# Fitting an antibody to a LuxR family regulator

The target is a LuxR family transcriptional regulator from the Roseobacteraceae, possibly just one domain of the full protein.

Target sequence: MPARSIALVIDAATETLGPVLTALEENGMTVLIAVRPWRDGENESELVEEFGLTQREAEVLVWLSRGKTNRDIADILELSARTVNKHLETVFQKMGADDRTSAAVMADRVLQPLSQ

The binder is an antibody Fv, with its heavy and light chains each numbered sequentially from the first residue.

Starting design: VH: DVQLQESGPSLVKPSQTLSLTCSVTGDSITSNDWSWIRKFPGNRLEYMGYVLKDGDIYYNPSLKSRISITRDTSKNQYYLDLNSVTTEDTATYYCANDDDFYWGQGTLVTVSA VL: DIVLTQSPATLSVTPGNSVSLSCRASQSVDDYLHWYQQKSHESPRLLIKYADILESGIPSRFRGRGRGTRFRLSINSVETEDFGMYFCQQMQGDHDTFGGGTKLEIK

In silico complex, binder last:
């Protein structure tokens, strides 16, 4: 009897996929997995699209979501401390975020949808 | 090391424009953020505004209608203009850089008829 | 505006004793808070940057602590040259603000 197949398109970090794959295989399906490699810069693109940010604003927001301080972000991105502050104020306005913590949570939900 | 020196008039009449120059040595003004700060009689400090290394400029909202900050990269100087001054603008004015936290000596400007 | 409230306004101390000065922000400034000393007729002198980093050339008896909204400057074993005004400054908001200052004076 010919095998039935399904195709999955997944990002990297697929730890939650195991039970689904097991269930499909137990039902006689062949699973074809297309793994999209994690690429630098796509995180910023998702934030630009979701919140209407500029590229630089999205870069700042990615590091904020990773728990970096404004000073750390300034060092990482080779920006002045004031430039980081200004980007974050605009970012919060565009996101509708009330504070730093809210912005980080909102960004994390966009960047890691499979973990939700 | 970075050195900053304020220059300009020490006495300005009410309704005139206060104009100050900050001359910077030891660094390029395109490599840092630069600010103006004033200290009133009675020790209150007020941040007036800054120019970023990329040229963007930001003002304290309380001054926004009458303040102007500009720079001249060829002279390595940046400037403060404060329009329509009153006696309440009497203060010591400082220029400063923000990355290295250097302040100039300060210049007292008295606004008096 | 982010309001910085410094306390006490005046602190009298005998040299050799230790003191602690408070700066409280009306909203979080993360670690974008700096401490300055200013003596009469001098420019402000940076003591502590980014809440807890001692500026080069500043004696180790000065220490900063804090993050977010609550910050302290400690001076261990105050010396006669330490008397003067102390200000905190925040750089987090759209524009900087300063605290009202603490005057450290001889008891």
């Amino acid at each position: 009897m010919p095998a039935r197949s399904i195709a999955l398109v997944i990002d990297a970090a697929t730890e939650t996929l195991g039970p689904v794959l097991t269930a499909l295989e137990e039902n006689g399906m062949t699973v074809l997995i297309a793994v999209r490699p994690w690429r630098d810069g796509e995180n910023e693109s998702e934030l630009v699209e979701e919140f209407g940010l500029t590229q630089r604003e999205a870069e700042v927001l990615v590091w904020l979501s990773r728990g970096k301080t404004n000073r750390d972000i300034a060092d990482i991105l080779e920006l002045s401390a004031r430039t980081v502050n200004k980007h974050l104020e605009t970012v919060f306005q565009k996101m509708g975020a009330d504070d730093r913590t809210s912005a980080a949570v909102m960004a994390d939900r966009v960047l890691q949808p499979l973990s939700q | 090391d970075v050195q900053l020196q304020e220059s300009g008039p020490s006495l300005v009449k009410p309704s005139q424009t206060l104009s100050l120059t900050c001359s910077v040595t030891g660094d390029s003004i395109t490599s840092n953020d630069w600010s103006w700060i004033r200290k009133f009689p009675g020790n209150r400090l007020e941040y007036m505004g800054y120019v970023l290394k990329d040229g963007d400029i930001y003002y304290n909202p309380s001054l926004k209608s009458r303040i102007s900050i500009t720079r001249d990269t060829s002279k390595n100087q940046y400037y403060l203009d404060l329009n329509s001054v009153t006696t309440e603008d009497t203060a010591t004015y400082y220029c400063a850089n923000d990355d290295d936290f250097y302040w100039g000596q300060g210049t007292l400007v008295t606004v008096s008829a | 505006d982010i309001v910085l409230t410094q306390s006490p306004a005046t602190l009298s101390v005998t040299p050799g004793n230790s003191v602690s000065l408070s700066c409280r922000a009306s909203q979080s400034v993360d670690d974008y808070l700096h401490w300055y000393q200013q003596k009469s007729h001098e420019s402000p002198r940076l003591l502590i940057k980014y809440a807890d980093i001692l500026e080069s050339g500043i004696p180790s008896r000065f220490r900063g602590r804090g993050r977010g909204t609550r910050f302290r400057l400690s001076i261990n074993s105050v010396e006669t040259e330490d008397f003067g005004m102390y200000f905190c400054q925040q750089m987090q908001g759209d524009h900087d603000t300063f605290g009202g200052g603490t005057k450290l004076e001889i008891k």

The site is mostly helical and strongly polar. Target residues N70, R71, A81, R82, T83, N85, K86, E89 and R100 lie in helices, while T69 and S80 lie in loops.

All structures and binding effects here are computed, so treat them as plausible guesses rather than measurements. Each round makes one or more swaps in the parent sequence, the best design up to that point, and is compared with it. The first parent has no reliably predicted position on the target.

## The light loops and heavy CDR-H2

Round 1 makes light D30Y in CDR-L1, with light M91Y and D94L in CDR-L3. No effect on affinity is expected. Two acids give way to greasier side chains, but the variant docks no more convincingly than the parent, which stays in place.

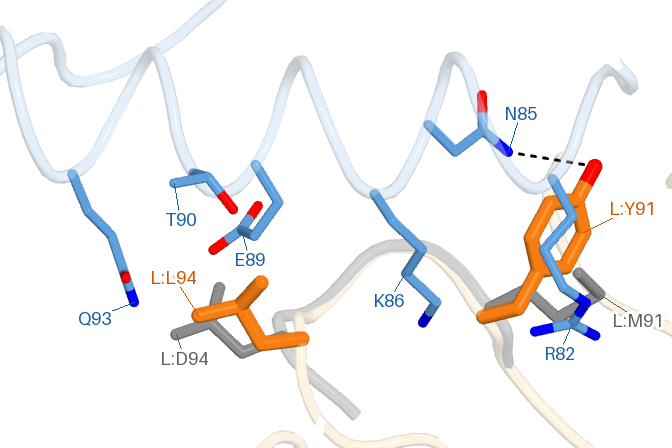
Light M91Y and D94L near target R82, N85, K86 and E89, with old side chains in gray, new ones in orange and target residues in blue. The close-ups each come from a single predicted structure, whose polar contacts are dashed; the discussion ignores those that don't recur across predictions.

Round 2 combines heavy Y50R and Y58A in CDR-H2 with light D96E in CDR-L3. Binding-wise, the variant is predicted to be impaired, and it is dropped. Losing aromatic surface and adding positive charge could both hurt against a site rich in basic residues, but there is no dependable structure to check this against.

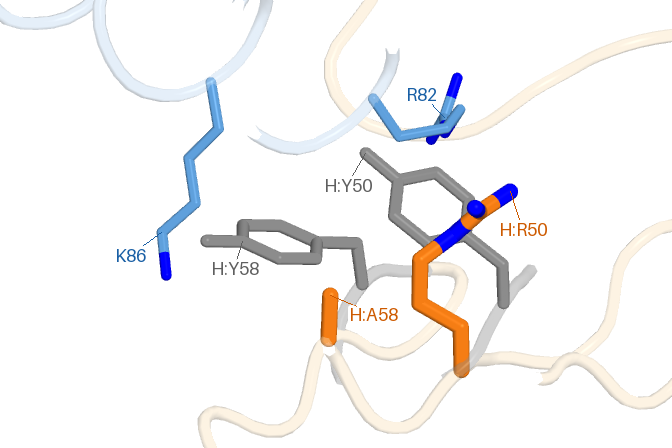
Heavy Y50R and Y58A with target R82 and K86.

Round 3 tries heavy L52G in CDR-H2, light Y50F in CDR-L2 and light G93Y in CDR-L3. The predicted outcome, relative to the parent sequence, is a loss. Moving glycines in and out can change how loops bend, though with neither design firmly placed, the cause is unknown. The swaps are discarded.

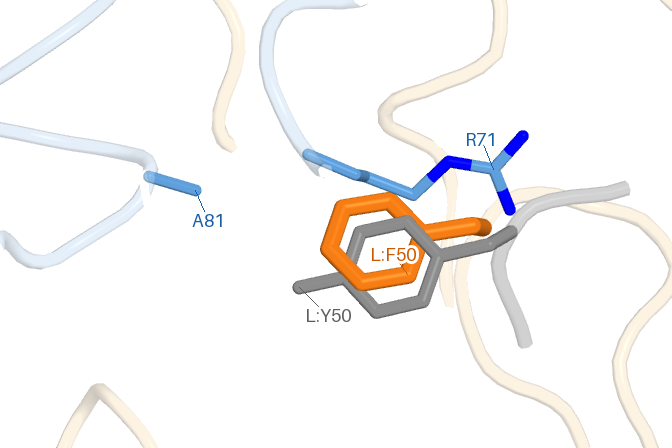
Light Y50F with target R71 and A81.

Round 4 tests light Y32W alone, in CDR-L1. The expected effect on affinity is negligible. The larger ring leaves the docking just as uncertain, and the tyrosine stays.

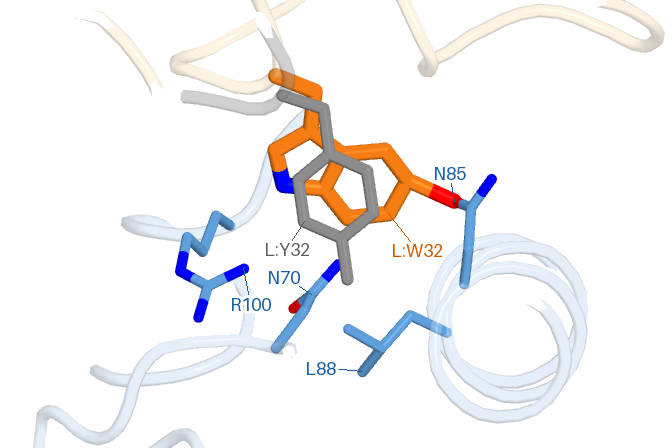
Light Y32W with target N70, N85, L88 and R100.

Round 5 makes heavy Y58F in CDR-H2. In binding terms, the variant is modelled as about unchanged. Removing the hydroxyl brings no settled interface, and the swap is not kept.

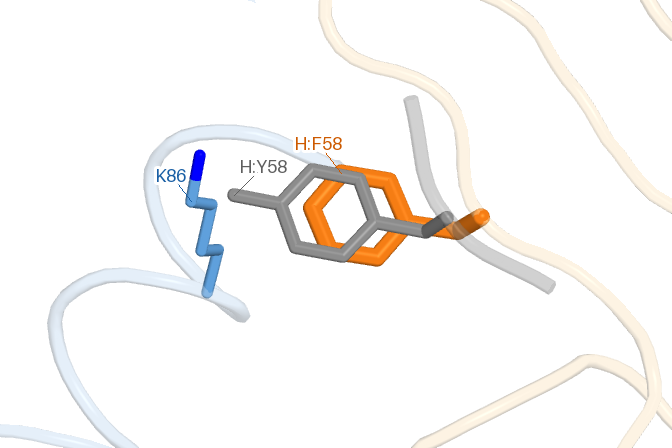
Heavy Y58F with target K86.

Round 6 puts light D94W into CDR-L3. Against the parent, the computed binding outcome is a wash. Trading this acid for a big aromatic is not enough to fix the antibody in one place, so the parent carries on.

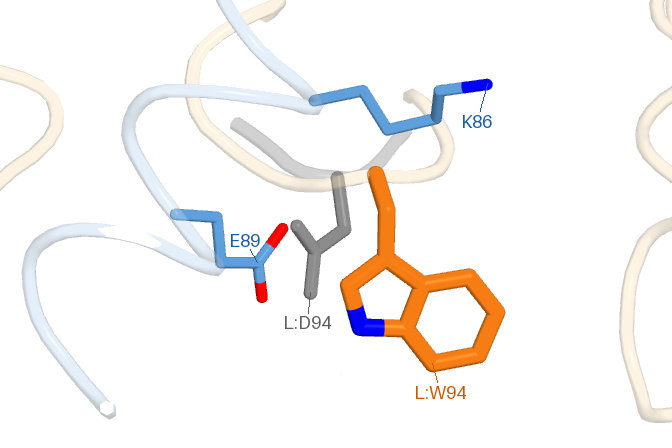
Light D94W with target K86 and E89.

Round 7 joins heavy L52I to light Y32W and D94S. Little or no effect on affinity is predicted. A reshaped aliphatic, a larger ring and a small neutral residue still yield no trustworthy contacts, and none is retained.

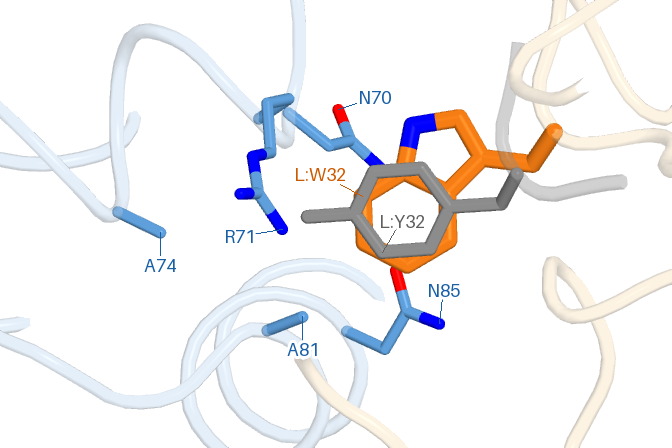
Light Y32W with target N70, R71, A81 and N85.

Round 8 is heavy K53W, in CDR-H2. Predicted binding is impaired, so the lysine stays. A flexible charged side chain becomes a bulky ring, but both structures are too uncertain to explain the decline.

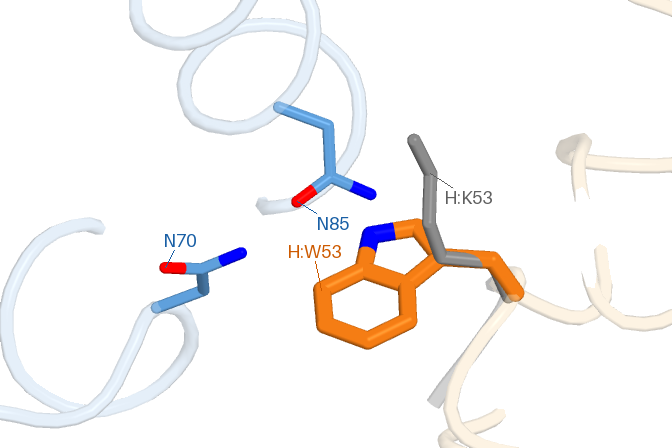
Heavy K53W with target N70 and N85.

## Charged positions across both chains

Round 9 brings together heavy K53E, heavy D99P in CDR-H3 and light Y32D. The predicted binding outcome is a draw with the parent. The Fv becomes more negative overall, which might seem to suit this site, yet no clear binding mode emerges. The set is left behind.

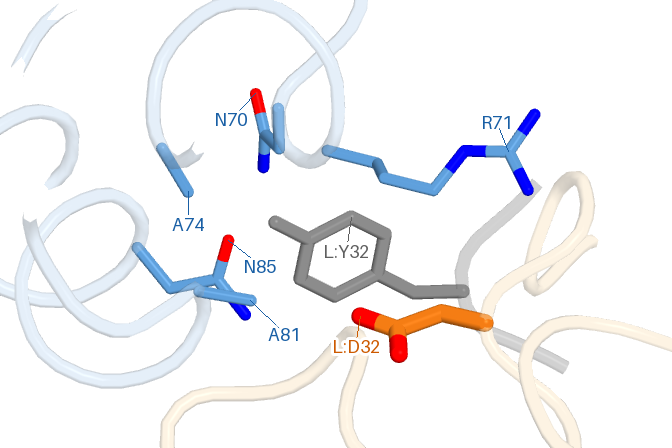
Light Y32D with target N70, R71, A81 and N85.

Round 10 makes heavy D33T in CDR-H1, heavy D98W in CDR-H3 and light D31W in CDR-L1. The expected effect on affinity is detrimental, and the parent stands. Every swap removes an aspartate, perhaps a potential partner for the target's basic residues, but the docking is too doubtful to say.

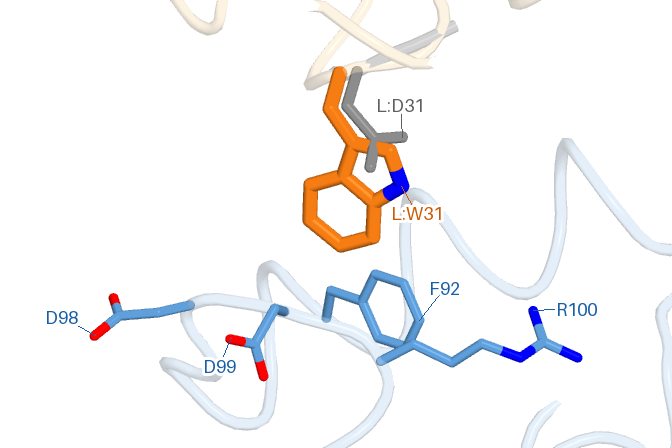
Light D31W with target F92, D98, D99 and R100.

Round 11 combines light D30Q, Q92L and D94I. Binding is predicted to improve, and the variant becomes the parent sequence.

Where there was no reliable interface, there are now contacts to read. Light Q30 hydrogen-bonds to the backbone of target N70. Light L92 rests against N70 while its own backbone hydrogen-bonds to target N85, and light I94 lies against target K86 and E89.

Removing the acid at light 94 may spare a repulsion with E89. That is unlikely to be the whole story, since leucine, tryptophan and serine there all appeared in variants that made no headway. The gain belongs to the swaps as a group.

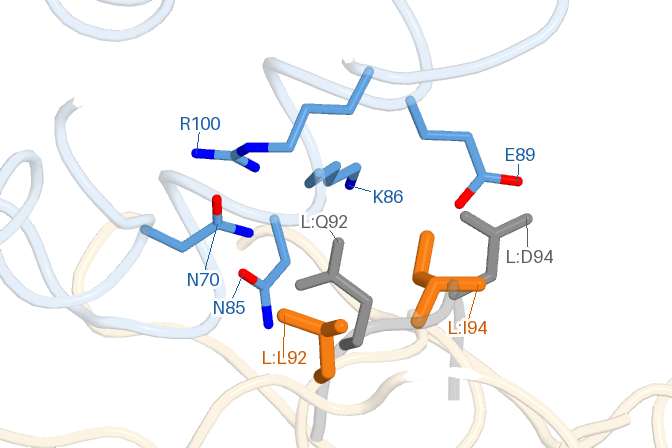
Light D94I and Q92L with target N70, N85, K86 and E89.

## The face around target R82, K86 and E89

Round 12 makes light E55H in CDR-L2, with light M91F and I94R in CDR-L3. Compared with the parent, the predicted binding outcome is a gain, and all of them are carried forward.

Light R94 keeps the isoleucine's contact with target K86 and E89 and adds a salt bridge to E89. Arginine suits such a spot because its long stem can lie along neighboring side chains while its tip pairs with an acid. At light 91, methionine leaned on target R82, whereas phenylalanine sits against A81, a small nonpolar surface. The backbone hydrogen bond to N85 persists. Light 55 makes no lasting contact either way.

The surroundings shift too. The salt bridge to target K86 passes from heavy D56 to heavy D54, heavy L52 and D56 settle against that lysine, and light L92 loses its backbone bond to N85. The E89 pairing is an attractive explanation, but this round does not isolate it.

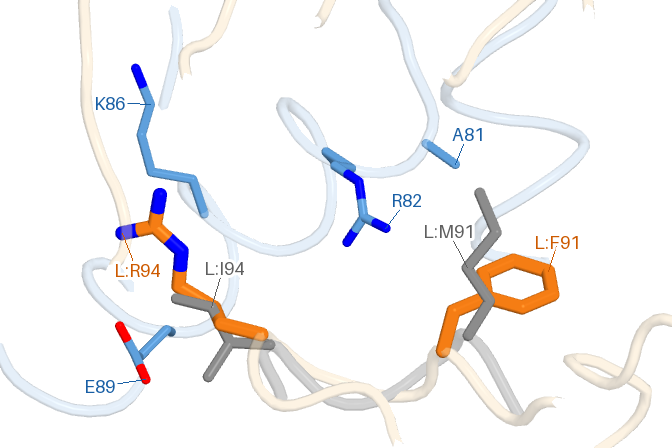
Light I94R and M91F with target A81, R82, K86 and E89.

Round 13 tries heavy D98E with light Y32K and R94K. The predicted effect on affinity is severely detrimental, and the variant is rejected.

In the parent, heavy D98 forms a salt bridge with target R82, light R94 forms one with E89, and light Y32 touches N70 and hydrogen-bonds to the backbone of R71. Afterward, the antibody cannot be placed with any confidence. D98E and R94K preserve charge but alter reach and shape, while Y32K puts a positive charge near target R71. Any of these could contribute.

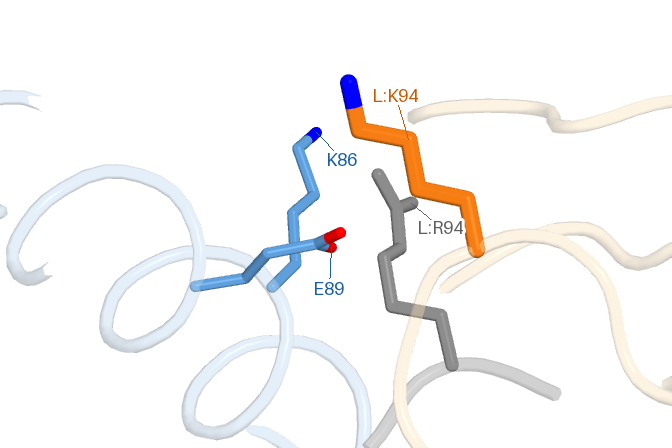
Light R94K with target K86 and E89.

Round 14 changes heavy Y50P, L52A and D98K. Binding-wise, the variant is computed to be badly impaired, and the parent is kept.

All of these positions meet target R82 in the parent. Heavy Y50 and L52 press against it, L52 also reaches K86, and D98 supplies the opposite charge. The swaps shrink that cradle and turn its acid into a base, and proline may also distort the backbone. The predicted complex loses its defined arrangement, which suggests that the R82 cluster matters as a whole.

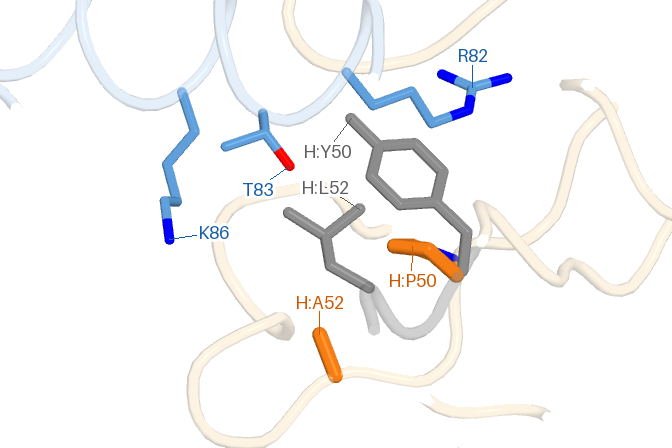
Heavy L52A and Y50P with target R82, T83 and K86, the variant laid onto the parent's pose.

## The edge at target N70 and R71

Round 15 tests light Y32D alone. The binding outcome against the parent is a predicted gain, so this becomes the new parent.

The contacts do not explain it. Tyrosine lay against target N70 and bonded to the backbone of R71, while aspartate only grazes them. A negative charge near R71 may help at a distance, although no salt bridge appears. The same swap was part of the neutral round 9, with different companions and no settled interface, so its value may depend on context.

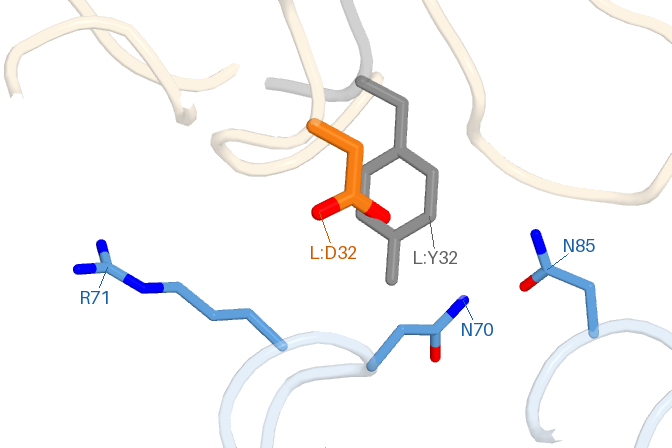
Light Y32D with target N70, R71 and N85.

Round 16 makes light L92Y in CDR-L3. The expected effect on affinity is beneficial, and the tyrosine joins the parent sequence.

By this stage, light L92 only brushes target N70 and N85. Tyrosine makes solid contact with N70. Its broad, flat ring is a plausible partner for an asparagine amide, and it may restore some of the coverage given up at light 32.

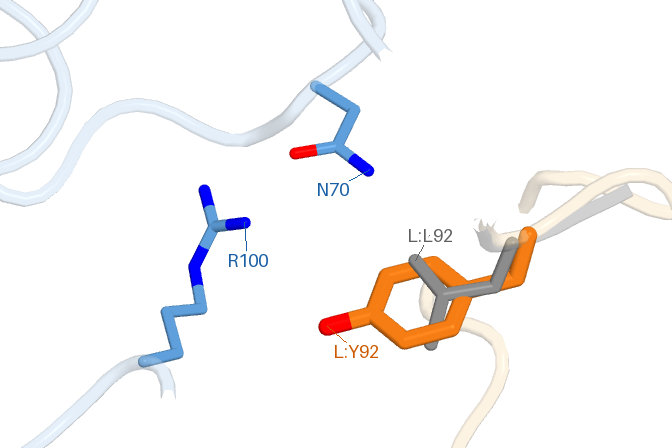
Light L92Y with target N70 and R100.

## CDR-L3 and the neighboring loops

Round 17 combines heavy I57T in CDR-H2 with light I53V in CDR-L2 and light R94I. Predicted binding is impaired, and the swaps are set aside.

Heavy 57 has no stable contact in either form, and light 53 just skims target R71 in both. The visible change is at light 94, where isoleucine still touches target N85 and E89 but loses both the K86 contact and the E89 salt bridge. Heavy D56 regains its salt bridge to K86, evidently without making up the difference. Together with round 12, this points toward arginine at light 94, although neither round changes it alone.

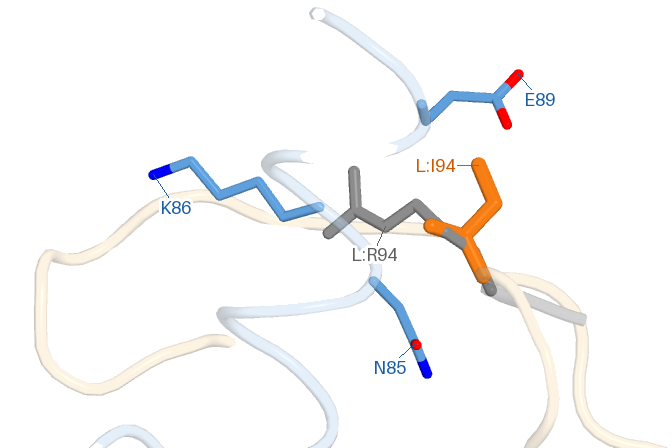
Light R94I with target N85, K86 and E89.

Round 18 makes heavy D98Y with light Y92S and G93Q. Relative to the parent, the modelled binding outcome is a loss, and the parent is retained.

Heavy Y98 still lies against target R82 but cannot form the aspartate's salt bridge. Light S92 trades the ring's contact with target N70 for a backbone hydrogen bond. Light 93 keeps its backbone bond to N85 as either glycine or glutamine. The lost charge pair and the lost ring are the likely costs, in unknown proportion.

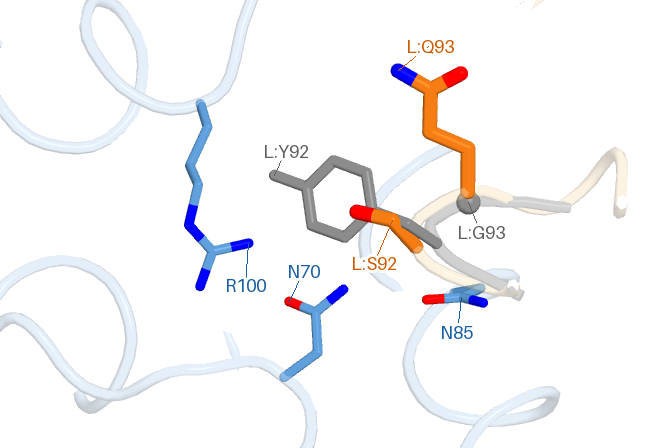
Light Y92S and G93Q with target N70, N85 and R100.

## The whole interface

The best design overall comes from round 16. It has a confidently modelled interface and is predicted to bind far better than the start. It carries light D30Q, Y32D, E55H, M91F, Q92Y and D94R, with the heavy chain unchanged.

Final design: VH: DVQLQESGPSLVKPSQTLSLTCSVTGDSITSNDWSWIRKFPGNRLEYMGYVLKDGDIYYNPSLKSRISITRDTSKNQYYLDLNSVTTEDTATYYCANDDDFYWGQGTLVTVSA VL: DIVLTQSPATLSVTPGNSVSLSCRASQSVQDDLHWYQQKSHESPRLLIKYADILHSGIPSRFRGRGRGTRFRLSINSVETEDFGMYFCQQFYGRHDTFGGGTKLEIK

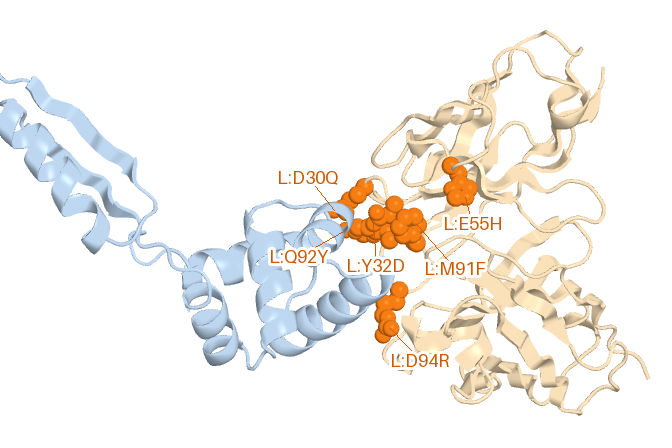
The whole final complex, with the target in pale blue, the binder in pale orange and side chains that differ from the start as orange spheres.

The predictions favor a binder that answers each charge on this site with a well-placed opposite one. Target R82 takes salt bridges from heavy D98 and light D96, with the ring of heavy Y50 and the aliphatic heavy L52 alongside. Target K86 pairs with heavy D54 and is flanked by heavy D56. Target R71 pairs with light D31 and rests against light Y50. The acidic E89 calls for a long basic side chain at light 94, where arginine has the best support.

Between the charges, the modelled interface uses rings and hydrogen bonds. Light F91 covers target A81, and light Y92 covers N70. Light Q30 touches target T69 and bonds to the N70 backbone, heavy D33 bonds to target S80, and the backbone at light 91 and 93 holds target N85. At light 32, aspartate is preferred to tyrosine despite making less contact.

The predictions argue against stripping acids or bulk from around target R82, placing a base beside R71, or shrinking light 92, though those warnings come from combined swaps. They also caution against assuming that a like-charged replacement is safe, or that extra aromatic bulk will help wherever it is put.